# Lecture Notes: A Nanobody on the Acidic Edge of PqqD

The target is coenzyme PQQ synthesis protein D (PqqD) from Sulfuracidifex, a small protein of the pathway that makes the redox cofactor PQQ. The binder is a nanobody, a single antibody domain that makes contact mainly through three loops, CDR1 to CDR3.

The site poses a mixed chemical problem. A target strand offers backbone groups that want hydrogen-bonding partners. Around it lie greasy side chains, which favor being buried away from water, and several acidic ones, which carry negative charge. A binder must satisfy all three at once.

Structures and outcomes here are computed, not measured: a structure prediction model scored each interface, and every verdict on binding rests on that score.

Target sequence: MDFNEMKERKPSKKGEFLDMAEDGQNFIIKLSDDKVFEVHPVAYYVWSLCDGNTSVETIVDKIEEEIKKEPEGSQSEITKDQLIEPVVTILNELEKASLIMF

Starting nanobody sequence: QVQLVESGGGLAQAGGSLRLSCAASGRTISTYYMAWFRQPPGKEREFVAAGSGSDGSTYYADSVKGRFTISRDNAKNTVYLQMNSLKPEDTAVYYCAARREALVVSLTDYDYWGQGTQVTVSS

This is the structural model for those sequences.
């Protein structure tokens, strides 16, 4: 699914936070006893925003806001448009894992 | 395509050690999540350990924590499972598995599998 297909959709997350990964910054999400995932911090944040009431376009906006809060974020030239493809990629990966529904 | 070949299995005494090797070909493992699974006699295949190629993070089943260590040597394109303090319940066919690195990685579902190596631990 590309951005034009998903931008107004309001994905709902599935699964539950289980733990932090050992020896890293990644998160562990459990969907079922035999479906457990290691998730990069950025992908975890995207998943956490998928509450069924937040559009994909708003998710991109929220990520842009978080980047600008960091000490170096205001000096960054990262635009909203540059965040679209990474966020779309994350959402498609999450959906493939059944960790969200569009 | 990734091909995986396990070796290093065999007979061990309880309390002993073995080191399994998983030689990969076709692609480098530096961008792959690598895992070990095992299938005890008469039981379903179960997760043992996994390791990331990108940040070095590792995950172990509770039954092997503190006894087993997953590691890799990218120059040899090989993944290892160091098995210490072996118990008879560690008797199983051990499988190496691989999947591509991603921002979301299943710890249980892998795309490529080896044919397995038998480990037998006697009391």
């Amino acid at each position: 699914m590309d951005f034009n297909e998903m931008k107004e959709r309001k994905p709902s997350k599935k699964g539950e936070f289980l733990d932090m990964a050992e020896d890293g910054q990644n998160f562990i999400i459990k969907l079922s006893d035999d479906k457990v995932f290691e998730v990069h911090p950025v992908a975890y944040y995207v998943w956490s925003l998928c509450d069924g009431n937040t559009s994909v376009e708003t998710i991109v906006d929220k990520i842009e806001e978080e980047i600008k809060k960091e000490p170096e974020g205001s000096q960054s030239e990262i635009t909203k448009d540059q965040l679209i493809e990474p966020v779309v990629t994350i959402l498609n990966e999450l959906e493939k894992a059944s960790l969200i529904m569009f | 395509q990734v091909q995986l070949v396990e070796s290093g299995g065999g007979l061990a005494q309880a309390g002993g050690s073995l080191r399994l090797s998983c030689a990969a070909s076709g692609r480098t493992i530096s961008t792959y999540y690598m895992a070990w699974f095992r299938q005890p006699p008469g039981k379903e295949r179960e997760f043992v350990a996994a390791g990331s190629g990108s940040d070095g993070s590792t995950y172990y089943a509770d039954s092997v924590k503190g006894r087993f260590t997953i590691s890799r040597d990218n120059a040899k394109n090989t993944v290892y499972l160091q098995m210490n303090s072996l118990k008879p319940e560690d008797t199983a066919v051990y499988y190496c598995a691989a999947r591509r690195e991603a921002l979301v990685v299943s710890l249980t579902d892998y795309d490529y599998w080896g044919q397995g190596t038998q480990v037998t631990v006697s009391s």

Residues are numbered sequentially along each chain, not by an antibody scheme.

In the starting model, CDR3 ran beside the target strand. Binder Leu103, Val105 and Leu107 made backbone-to-backbone hydrogen bonds with target His40, Glu38 and Val36. In CDR1 and CDR2, binder Tyr33 and Ser57 hydrogen-bonded to target Glu38, while binder Asp55 placed a second negative charge near that same glutamate.

## p.Ala102Met and p.Ser106Asp

This CDR3 candidate was predicted to bind much worse than the starting design, which remained the running best. Ala102 had only grazed target Glu93, and Ser106 had rested against target Phe37. The model placed neither new side chain with confidence. One possible reason is that Asp106 added negative charge to an already acidic surface, but the two changes were not separated.

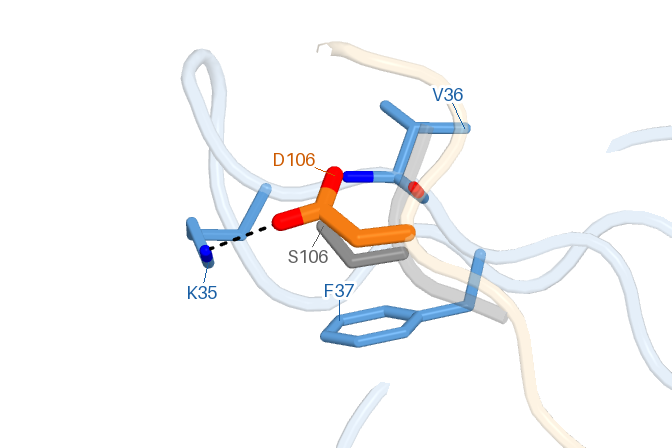
Close-up of p.Ser106Asp near target Lys35, Val36 and Phe37, with the old side chain in gray, the new one in orange and the target's residues in blue. Dashes in these pictures mark polar contacts in a single prediction; the text follows the consensus of the predictions, so the two can differ.

## p.Tyr33Phe and p.Ser57Arg

Changing CDR1 and CDR2 together was predicted to weaken binding, so the starting design stayed the running best. Both original residues had hydrogen-bonded to target Glu38, and Tyr33 also lay against it. Neither replacement was placed confidently. Phenylalanine has no hydroxyl with which to restore the tyrosine's bond, which may have contributed.

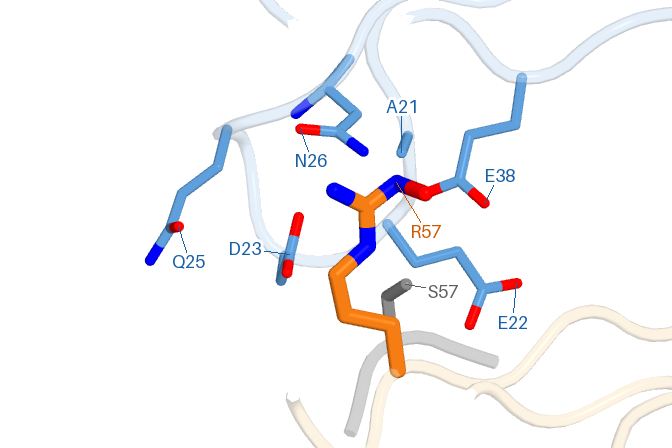
Close-up of p.Ser57Arg near target Ala21, Glu22, Asp23, Gln25, Asn26 and Glu38.

## p.Asp55Thr and p.Ser106Arg

This candidate ranked higher than the starting design and became the running best. In CDR2, Thr55 replaced the acid near target Glu38 and lightly touched target Asp23 and Asn26. In CDR3, Arg106 kept the contact with target Phe37 and added a side-chain hydrogen bond to the backbone of target Asp34. There were losses too: Lys65 gave up its salt bridge with target Glu22, and Leu107 its contacts with Phe37 and Glu38. Relief of like-charge repulsion at position 55 may have helped, though the pair cannot be divided here.

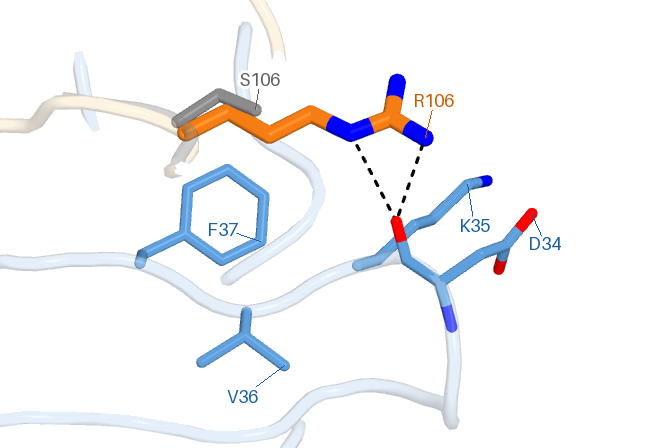
Close-up of p.Ser106Arg near target Asp34, Lys35, Val36 and Phe37.

## p.Thr58Arg

This single CDR2 change was predicted to strengthen binding by a large margin, and it was carried forward as the new running best. Thr58 had paired with target Glu22 through backbone hydrogen bonding. Arg58 kept that pairing and added a salt bridge with target Asp23. The likely reason is simple: a positive side chain now met a negative one.

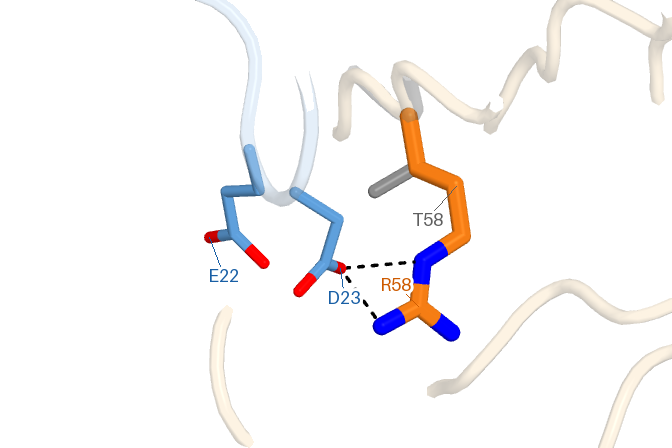
Close-up of p.Thr58Arg near target Glu22 and Asp23.

## p.Tyr33Phe and p.Leu107Val

The pair was computed to be strongly unfavorable, and the running best did not change. In CDR1, Phe33 still lay against target Glu38 but lost the tyrosine's hydrogen bond to it. In CDR3, Val107 kept both the backbone pairing and the side-chain contact with target Val36. Elsewhere, Ser57 lost its contact with target Asn26, while Arg58 lost its backbone pairing, and Tyr60 its contact, with Glu22. The missing hydroxyl at position 33 is a plausible factor, not an isolated cause.

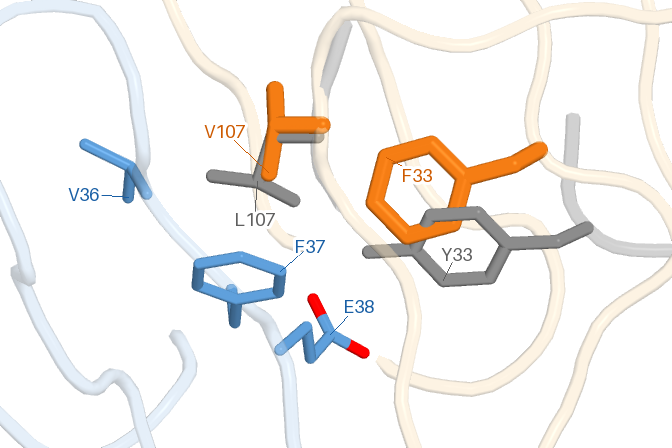
Close-up of p.Leu107Val and p.Tyr33Phe near target Val36, Phe37 and Glu38.

## p.Leu103Lys and p.Val105Ala

These two CDR3 changes were expected to hurt binding badly, so the candidate was set aside. On paper the direct contacts survived: Lys103 still paired with target His40 and touched it and Ile90, and Ala105 kept its backbone pairing with Glu38. Between them, however, Val104 lost its contacts with target Phe37 and Val39. Lysine's charge may suit the greasy surface of Ile90 poorly, but the smaller Ala105 could also have mattered.

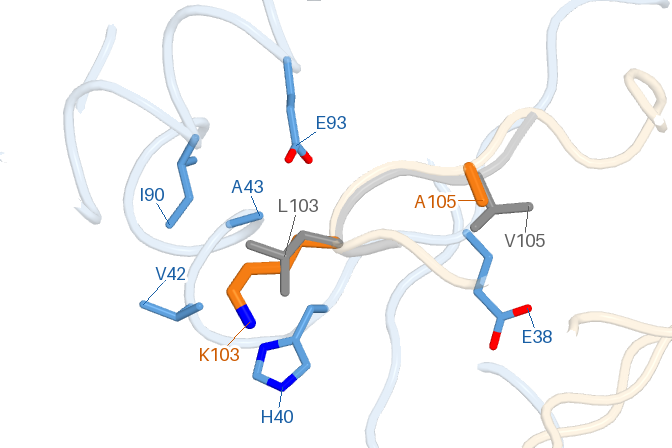
Close-up of p.Leu103Lys and p.Val105Ala near target Glu38, His40, Val42, Ala43, Ile90 and Glu93.

## p.Tyr59Lys and p.Leu103Phe

This combination ranked far lower than the running best, which stood. In CDR2, Tyr59 had covered target Ile28; Lys59 only brushed Glu22 and Glu38. In CDR3, Phe103 kept Leu103's contacts with His40 and Ile90, reached Thr89 and Glu93 as well, and gained a backbone hydrogen bond to Glu93. Lys65 exchanged its salt bridge with Asp19 for one with Glu22. More contacts at position 103 did not rescue the candidate; losing the aromatic cover over Ile28 may be part of the reason.

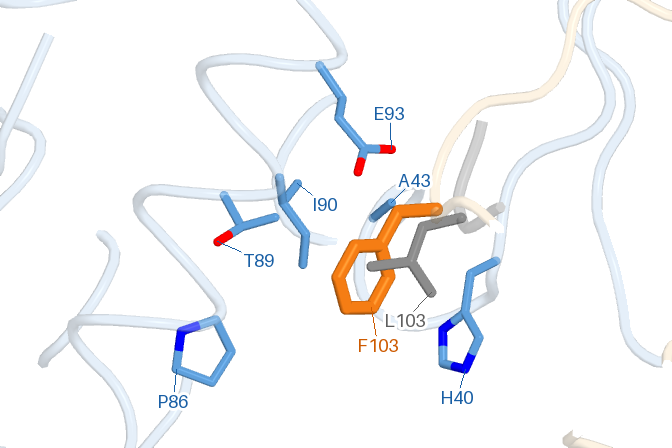
Close-up of p.Leu103Phe near target His40, Ala43, Pro86, Thr89, Ile90 and Glu93.

## p.Arg106Ser

Returning this CDR3 position to serine, alone, was predicted to weaken binding, and Arg106 was retained. Ser106 still touched target Phe37 but lost the arginine's hydrogen bond to the backbone of Asp34. Thr108 formed a bond to that backbone instead, and Ser57 gained one to Glu38, while Val104 lost contact with Phe37. Serine's shorter side chain may simply not replace the arginine's reach.

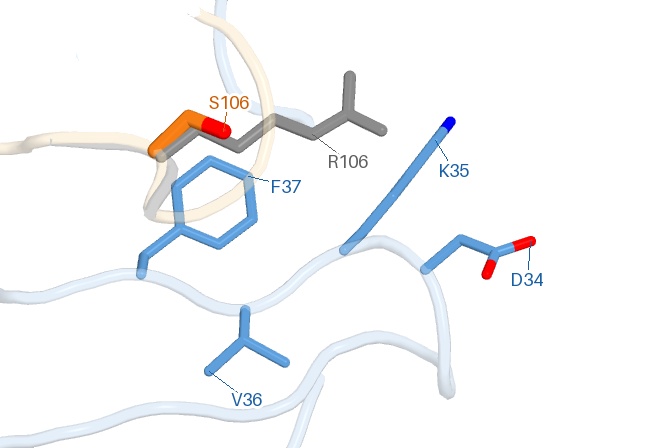
Close-up of p.Arg106Ser near target Asp34, Lys35, Val36 and Phe37.

## p.Val104Thr

This lone CDR3 change was computed to be highly unfavorable, leaving the running best in place. Val104 had sat against target Phe37, Val39 and Leu94, a greasy group. The model could not place Thr104 with confidence. Threonine is close to valine in size but carries a polar hydroxyl, so polarity is the likelier problem.

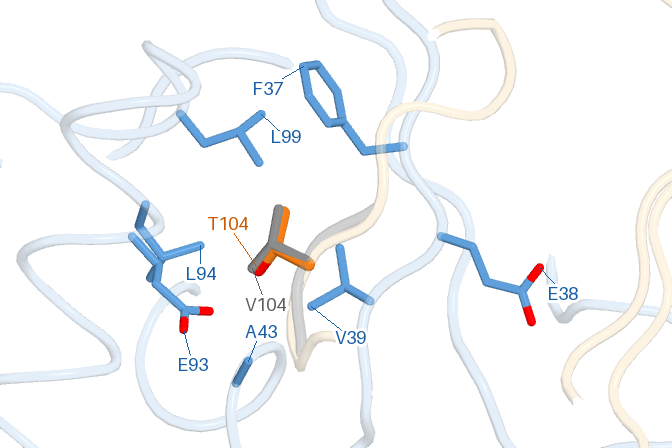
Close-up of p.Val104Thr near target Phe37, Glu38, Val39, Ala43, Glu93, Leu94 and Leu99.

## p.Thr55Ile and p.Thr108Asn

Together, these changes in CDR2 and CDR3 were predicted to make binding much worse, and neither was kept. Thr55 had hydrogen-bonded to target Asn26, whereas Ile55 only skimmed Gly24 and Asn26. Position 108 touched target Asp34 lightly both before and after. Ser57 gained a hydrogen bond to Glu38, evidently without compensating. Isoleucine's side chain cannot hydrogen-bond, which may explain some of the drop.

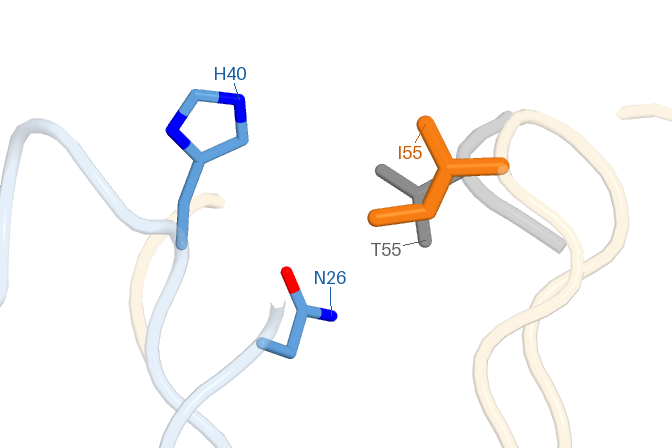
Close-up of p.Thr55Ile near target Asn26 and His40.

## p.Ser57His

Tested alone in CDR2, histidine was expected to hurt binding severely, so Ser57 remained. The serine had rested against target Asn26, in a part of the interface where it had also been modelled bonding to Glu38. His57 received no reliable placement. Its much larger ring may not fit where a small serine did.

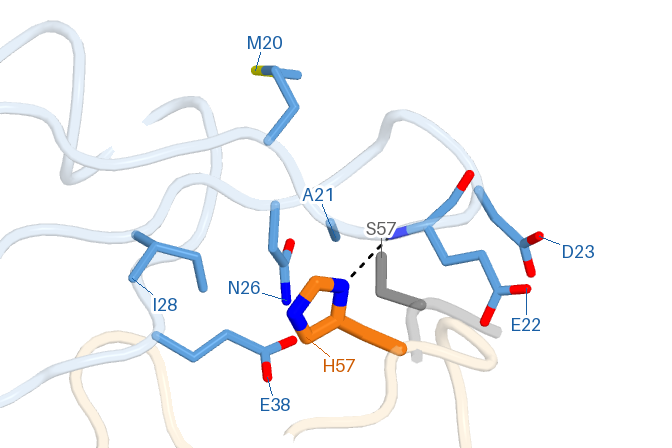
Close-up of p.Ser57His near target Met20, Ala21, Glu22, Asp23, Asn26, Ile28 and Glu38.

## p.Glu101Asp and p.Leu103Ile

This CDR3 candidate was predicted to bind better, and both changes passed into the new running best. Glu101 had made no lasting contact; Asp101 came only lightly against target His40. Ile103 kept the pairing with His40 and the contact with Ile90, and also touched Glu93. Nearby, Ala102 gained a backbone hydrogen bond to His40, Thr55 settled against His40, and Ser57 bonded to Glu38. Val104 lost contact with Phe37 and Leu94. The gain belongs to the pair, since neither change was tested alone.

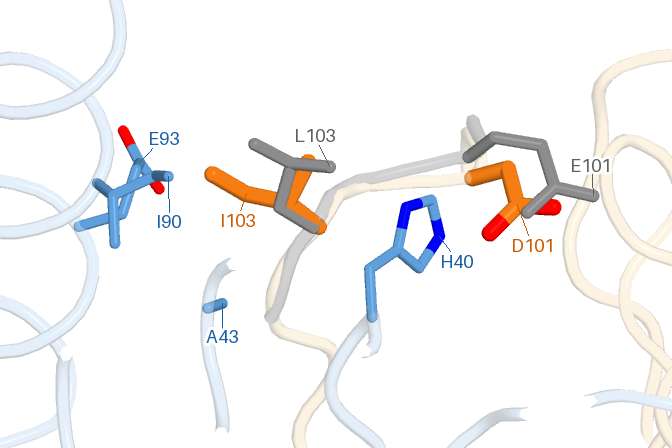
Close-up of p.Leu103Ile and p.Glu101Asp near target His40, Ala43, Ile90 and Glu93.

## p.Val104Leu and p.Arg106Ser

The pair ranked lower than the running best and was not adopted. Leu104 exchanged Val104's contact with target Val39 for contacts with Phe37, Glu93, Leu94 and Leu99. Ser106 again touched Phe37 without the arginine's bond to the Asp34 backbone, though Thr108 made one. Since p.Arg106Ser alone had already been predicted to weaken binding, it may account for the result. Whether Leu104 helped or hurt remains open.

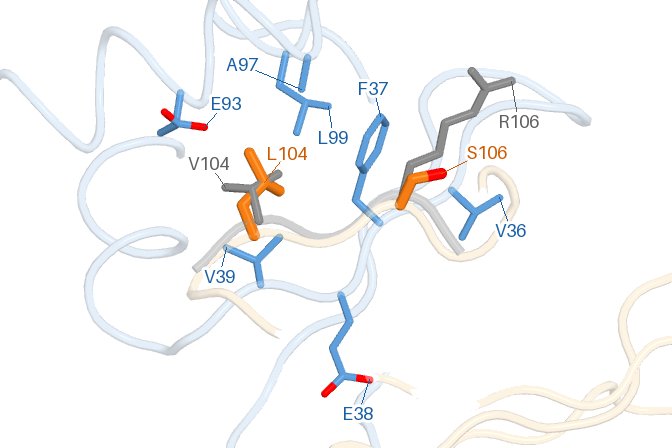
Close-up of p.Val104Leu and p.Arg106Ser near target Val36, Phe37, Glu38, Val39, Glu93, Ala97 and Leu99.

## p.Ser57Ala and p.Leu107Pro

This candidate was computed to be far less favorable than the running best, which was unchanged. Ser57 had hydrogen-bonded to target Asn26 and Glu38, and Leu107 had paired with Val36 through its backbone. Neither replacement had a dependable position in the model. Proline lacks the backbone N–H found in other residues, so it may have disturbed the strand-like pairing; alanine's missing hydroxyl could matter as well.

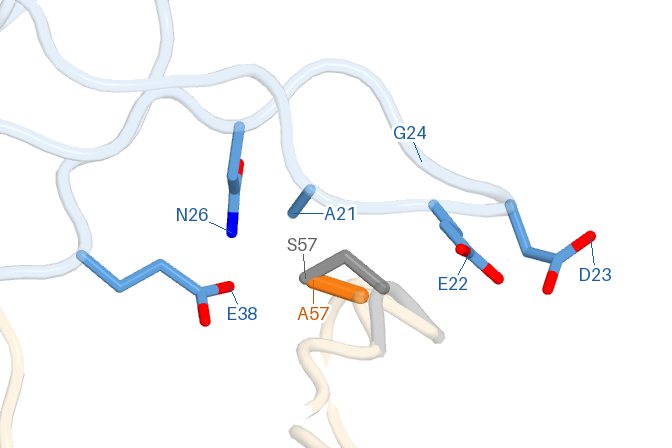
Close-up of p.Ser57Ala, laid onto the earlier design's pose, near target Ala21, Glu22, Asp23, Gly24, Asn26 and Glu38.

## p.Tyr59Phe and p.Ala102Gly

Binding was predicted to be much worse with these changes in CDR2 and CDR3, so both were dropped. Phe59 still covered target Ile28 but no longer touched Asp19, and Gly102 kept the backbone hydrogen bond to His40. Arg58 lost some contact with Asp23, while Leu107 gained Phe37 and Thr108 bonded to the Asp34 backbone. These modest shifts do not explain so large a drop.

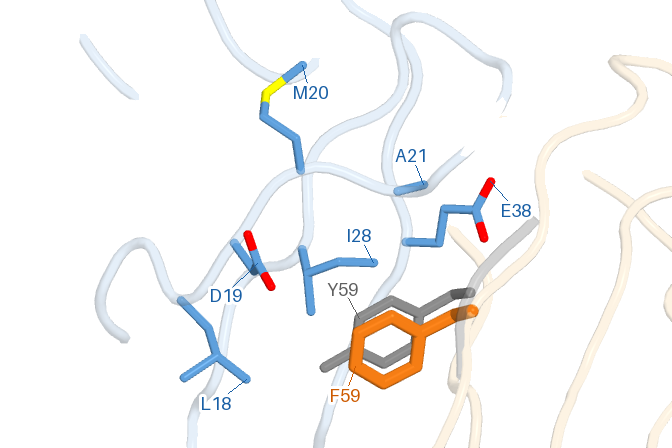
Close-up of p.Tyr59Phe near target Leu18, Asp19, Met20, Ala21, Ile28 and Glu38.

## p.Arg58Tyr

On its own, tyrosine at this CDR2 position was predicted to bind worse, and Arg58 stayed. Tyr58 kept the backbone pairing with target Glu22 and still lay against Asp23, but the salt bridge was gone. Val104 regained contact with Phe37. A neutral side chain cannot replace the charge attraction to Asp23, which probably matters here.

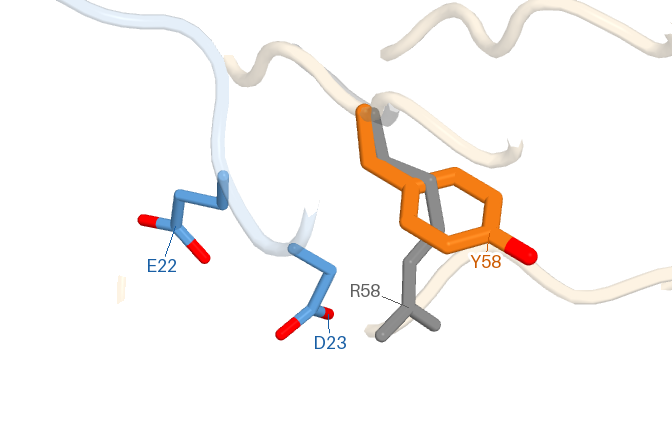
Close-up of p.Arg58Tyr near target Glu22 and Asp23.

## p.Tyr33Ser and p.Ile103Leu

This candidate was expected to hurt binding, and the running best held. In CDR1, Ser33 made no lasting contact, losing both the hydrogen bond to target Glu38 and the tyrosine's cover over it. In CDR3, Leu103 kept His40 and Ile90 but lost Glu93. The Ala102 bond to His40 also vanished, and Ser57 turned from Glu38 to the backbones of Gln25 and Asn26. Serine is probably too small to do the tyrosine's work, though Leu103 may share the blame.

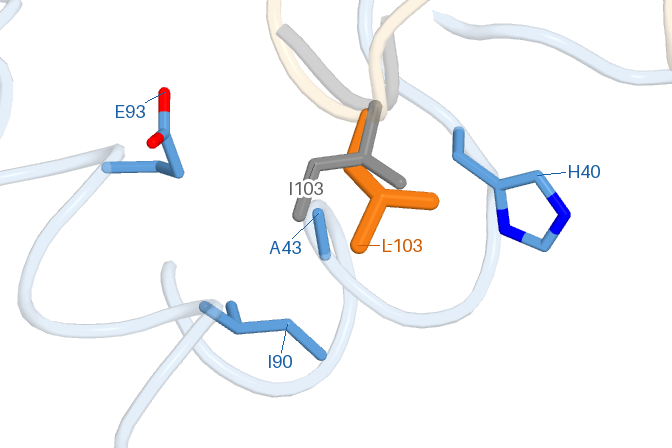
Close-up of p.Ile103Leu near target His40, Ala43, Ile90 and Glu93.

## p.Arg58His and p.Arg106Tyr

Replacing both arginines was computed to be strongly unfavorable, and both were retained. His58 kept the backbone pairing with target Glu22 and hydrogen-bonded to Asp23, in place of the salt bridge. Tyr106 preserved the bond to the Asp34 backbone and the contact with Phe37, adding Lys35. Losing the salt bridge may have contributed, but the contacts alone do not account for the size of the fall.

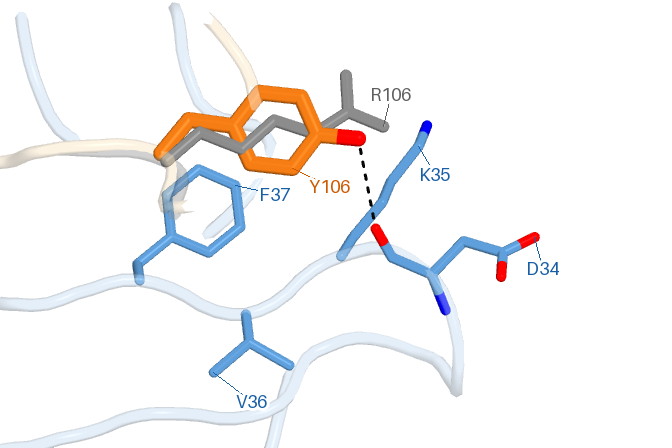
Close-up of p.Arg106Tyr near target Asp34, Lys35, Val36 and Phe37.

## p.Arg58Thr

Restoring the original threonine, by itself, was predicted to weaken binding, so Arg58 was kept. Thr58 held the backbone pairing with target Glu22 and made a hydrogen bond to Asp23, but had no charge for a salt bridge. Val104 touched Phe37 and Thr108 bonded to the Asp34 backbone, without making up the difference. Again, opposite charge at Asp23 is the likely advantage of arginine.

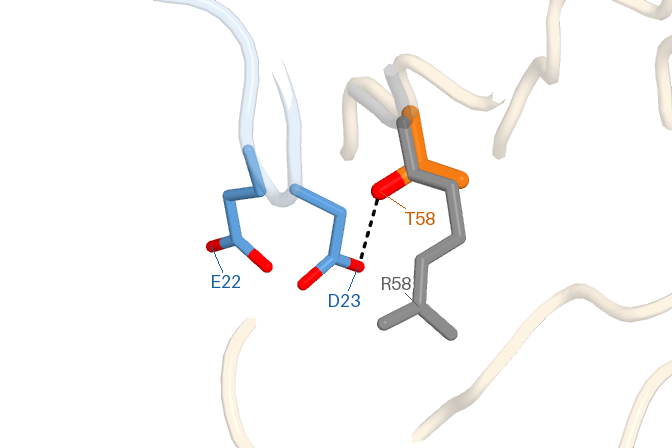
Close-up of p.Arg58Thr near target Glu22 and Asp23.

## The overall best

The overall best was the candidate that introduced p.Glu101Asp and p.Leu103Ile, on top of p.Asp55Thr, p.Ser106Arg and p.Thr58Arg. It was predicted to bind far better than the starting design.

Final nanobody sequence: QVQLVESGGGLAQAGGSLRLSCAASGRTISTYYMAWFRQPPGKEREFVAAGSGSTGSRYYADSVKGRFTISRDNAKNTVYLQMNSLKPEDTAVYYCAARRDAIVVRLTDYDYWGQGTQVTVSS

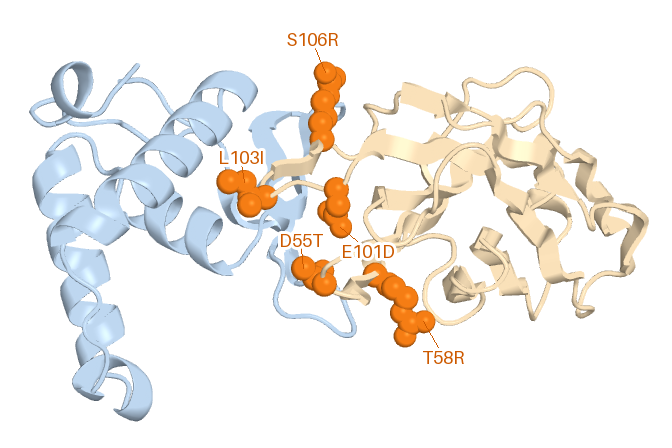
The whole final complex, with the target in pale blue, the binder in pale orange and the side chains that differ from the start as orange spheres.

## What this target wants from a binder

The clearest lesson is at position 58. The predictions favor arginine there, facing target Asp23: it ranked above threonine in both directions, and above tyrosine, in single changes. Histidine also fell short, though alongside another change.

At position 106, they favor arginine over serine, a comparison made in isolation. Its side chain reaches the target's Asp34 backbone while touching Phe37. Aspartate and tyrosine appeared only in losing pairs, so their own effects are less certain.

Position 104 calls for a greasy side chain near target Phe37, Val39 and Leu94. Threonine alone was predicted to be very costly; leucine was never isolated. At position 57, the predictions favor small, polar serine near Asn26 and Glu38. Histidine alone fared badly, and arginine and alanine each failed in company.

Other advice is more tentative. Tyrosine is favored at 33, by Glu38, and at 59, by Ile28, but every alternative came with a partner. Isoleucine at 103 suits His40, Ile90 and Glu93, though its gain was shared with Asp101. Threonine at 55 replaced an acid near Glu38, also as part of a pair. The backbone pairing of 103, 105 and 107 with the target strand looks worth protecting, and proline at 107 is a risk.

Above all, the predictions caution against judging a change by how many contacts it adds. They favor matching charge to charge and grease to grease, while keeping the loop's pairing with the strand intact.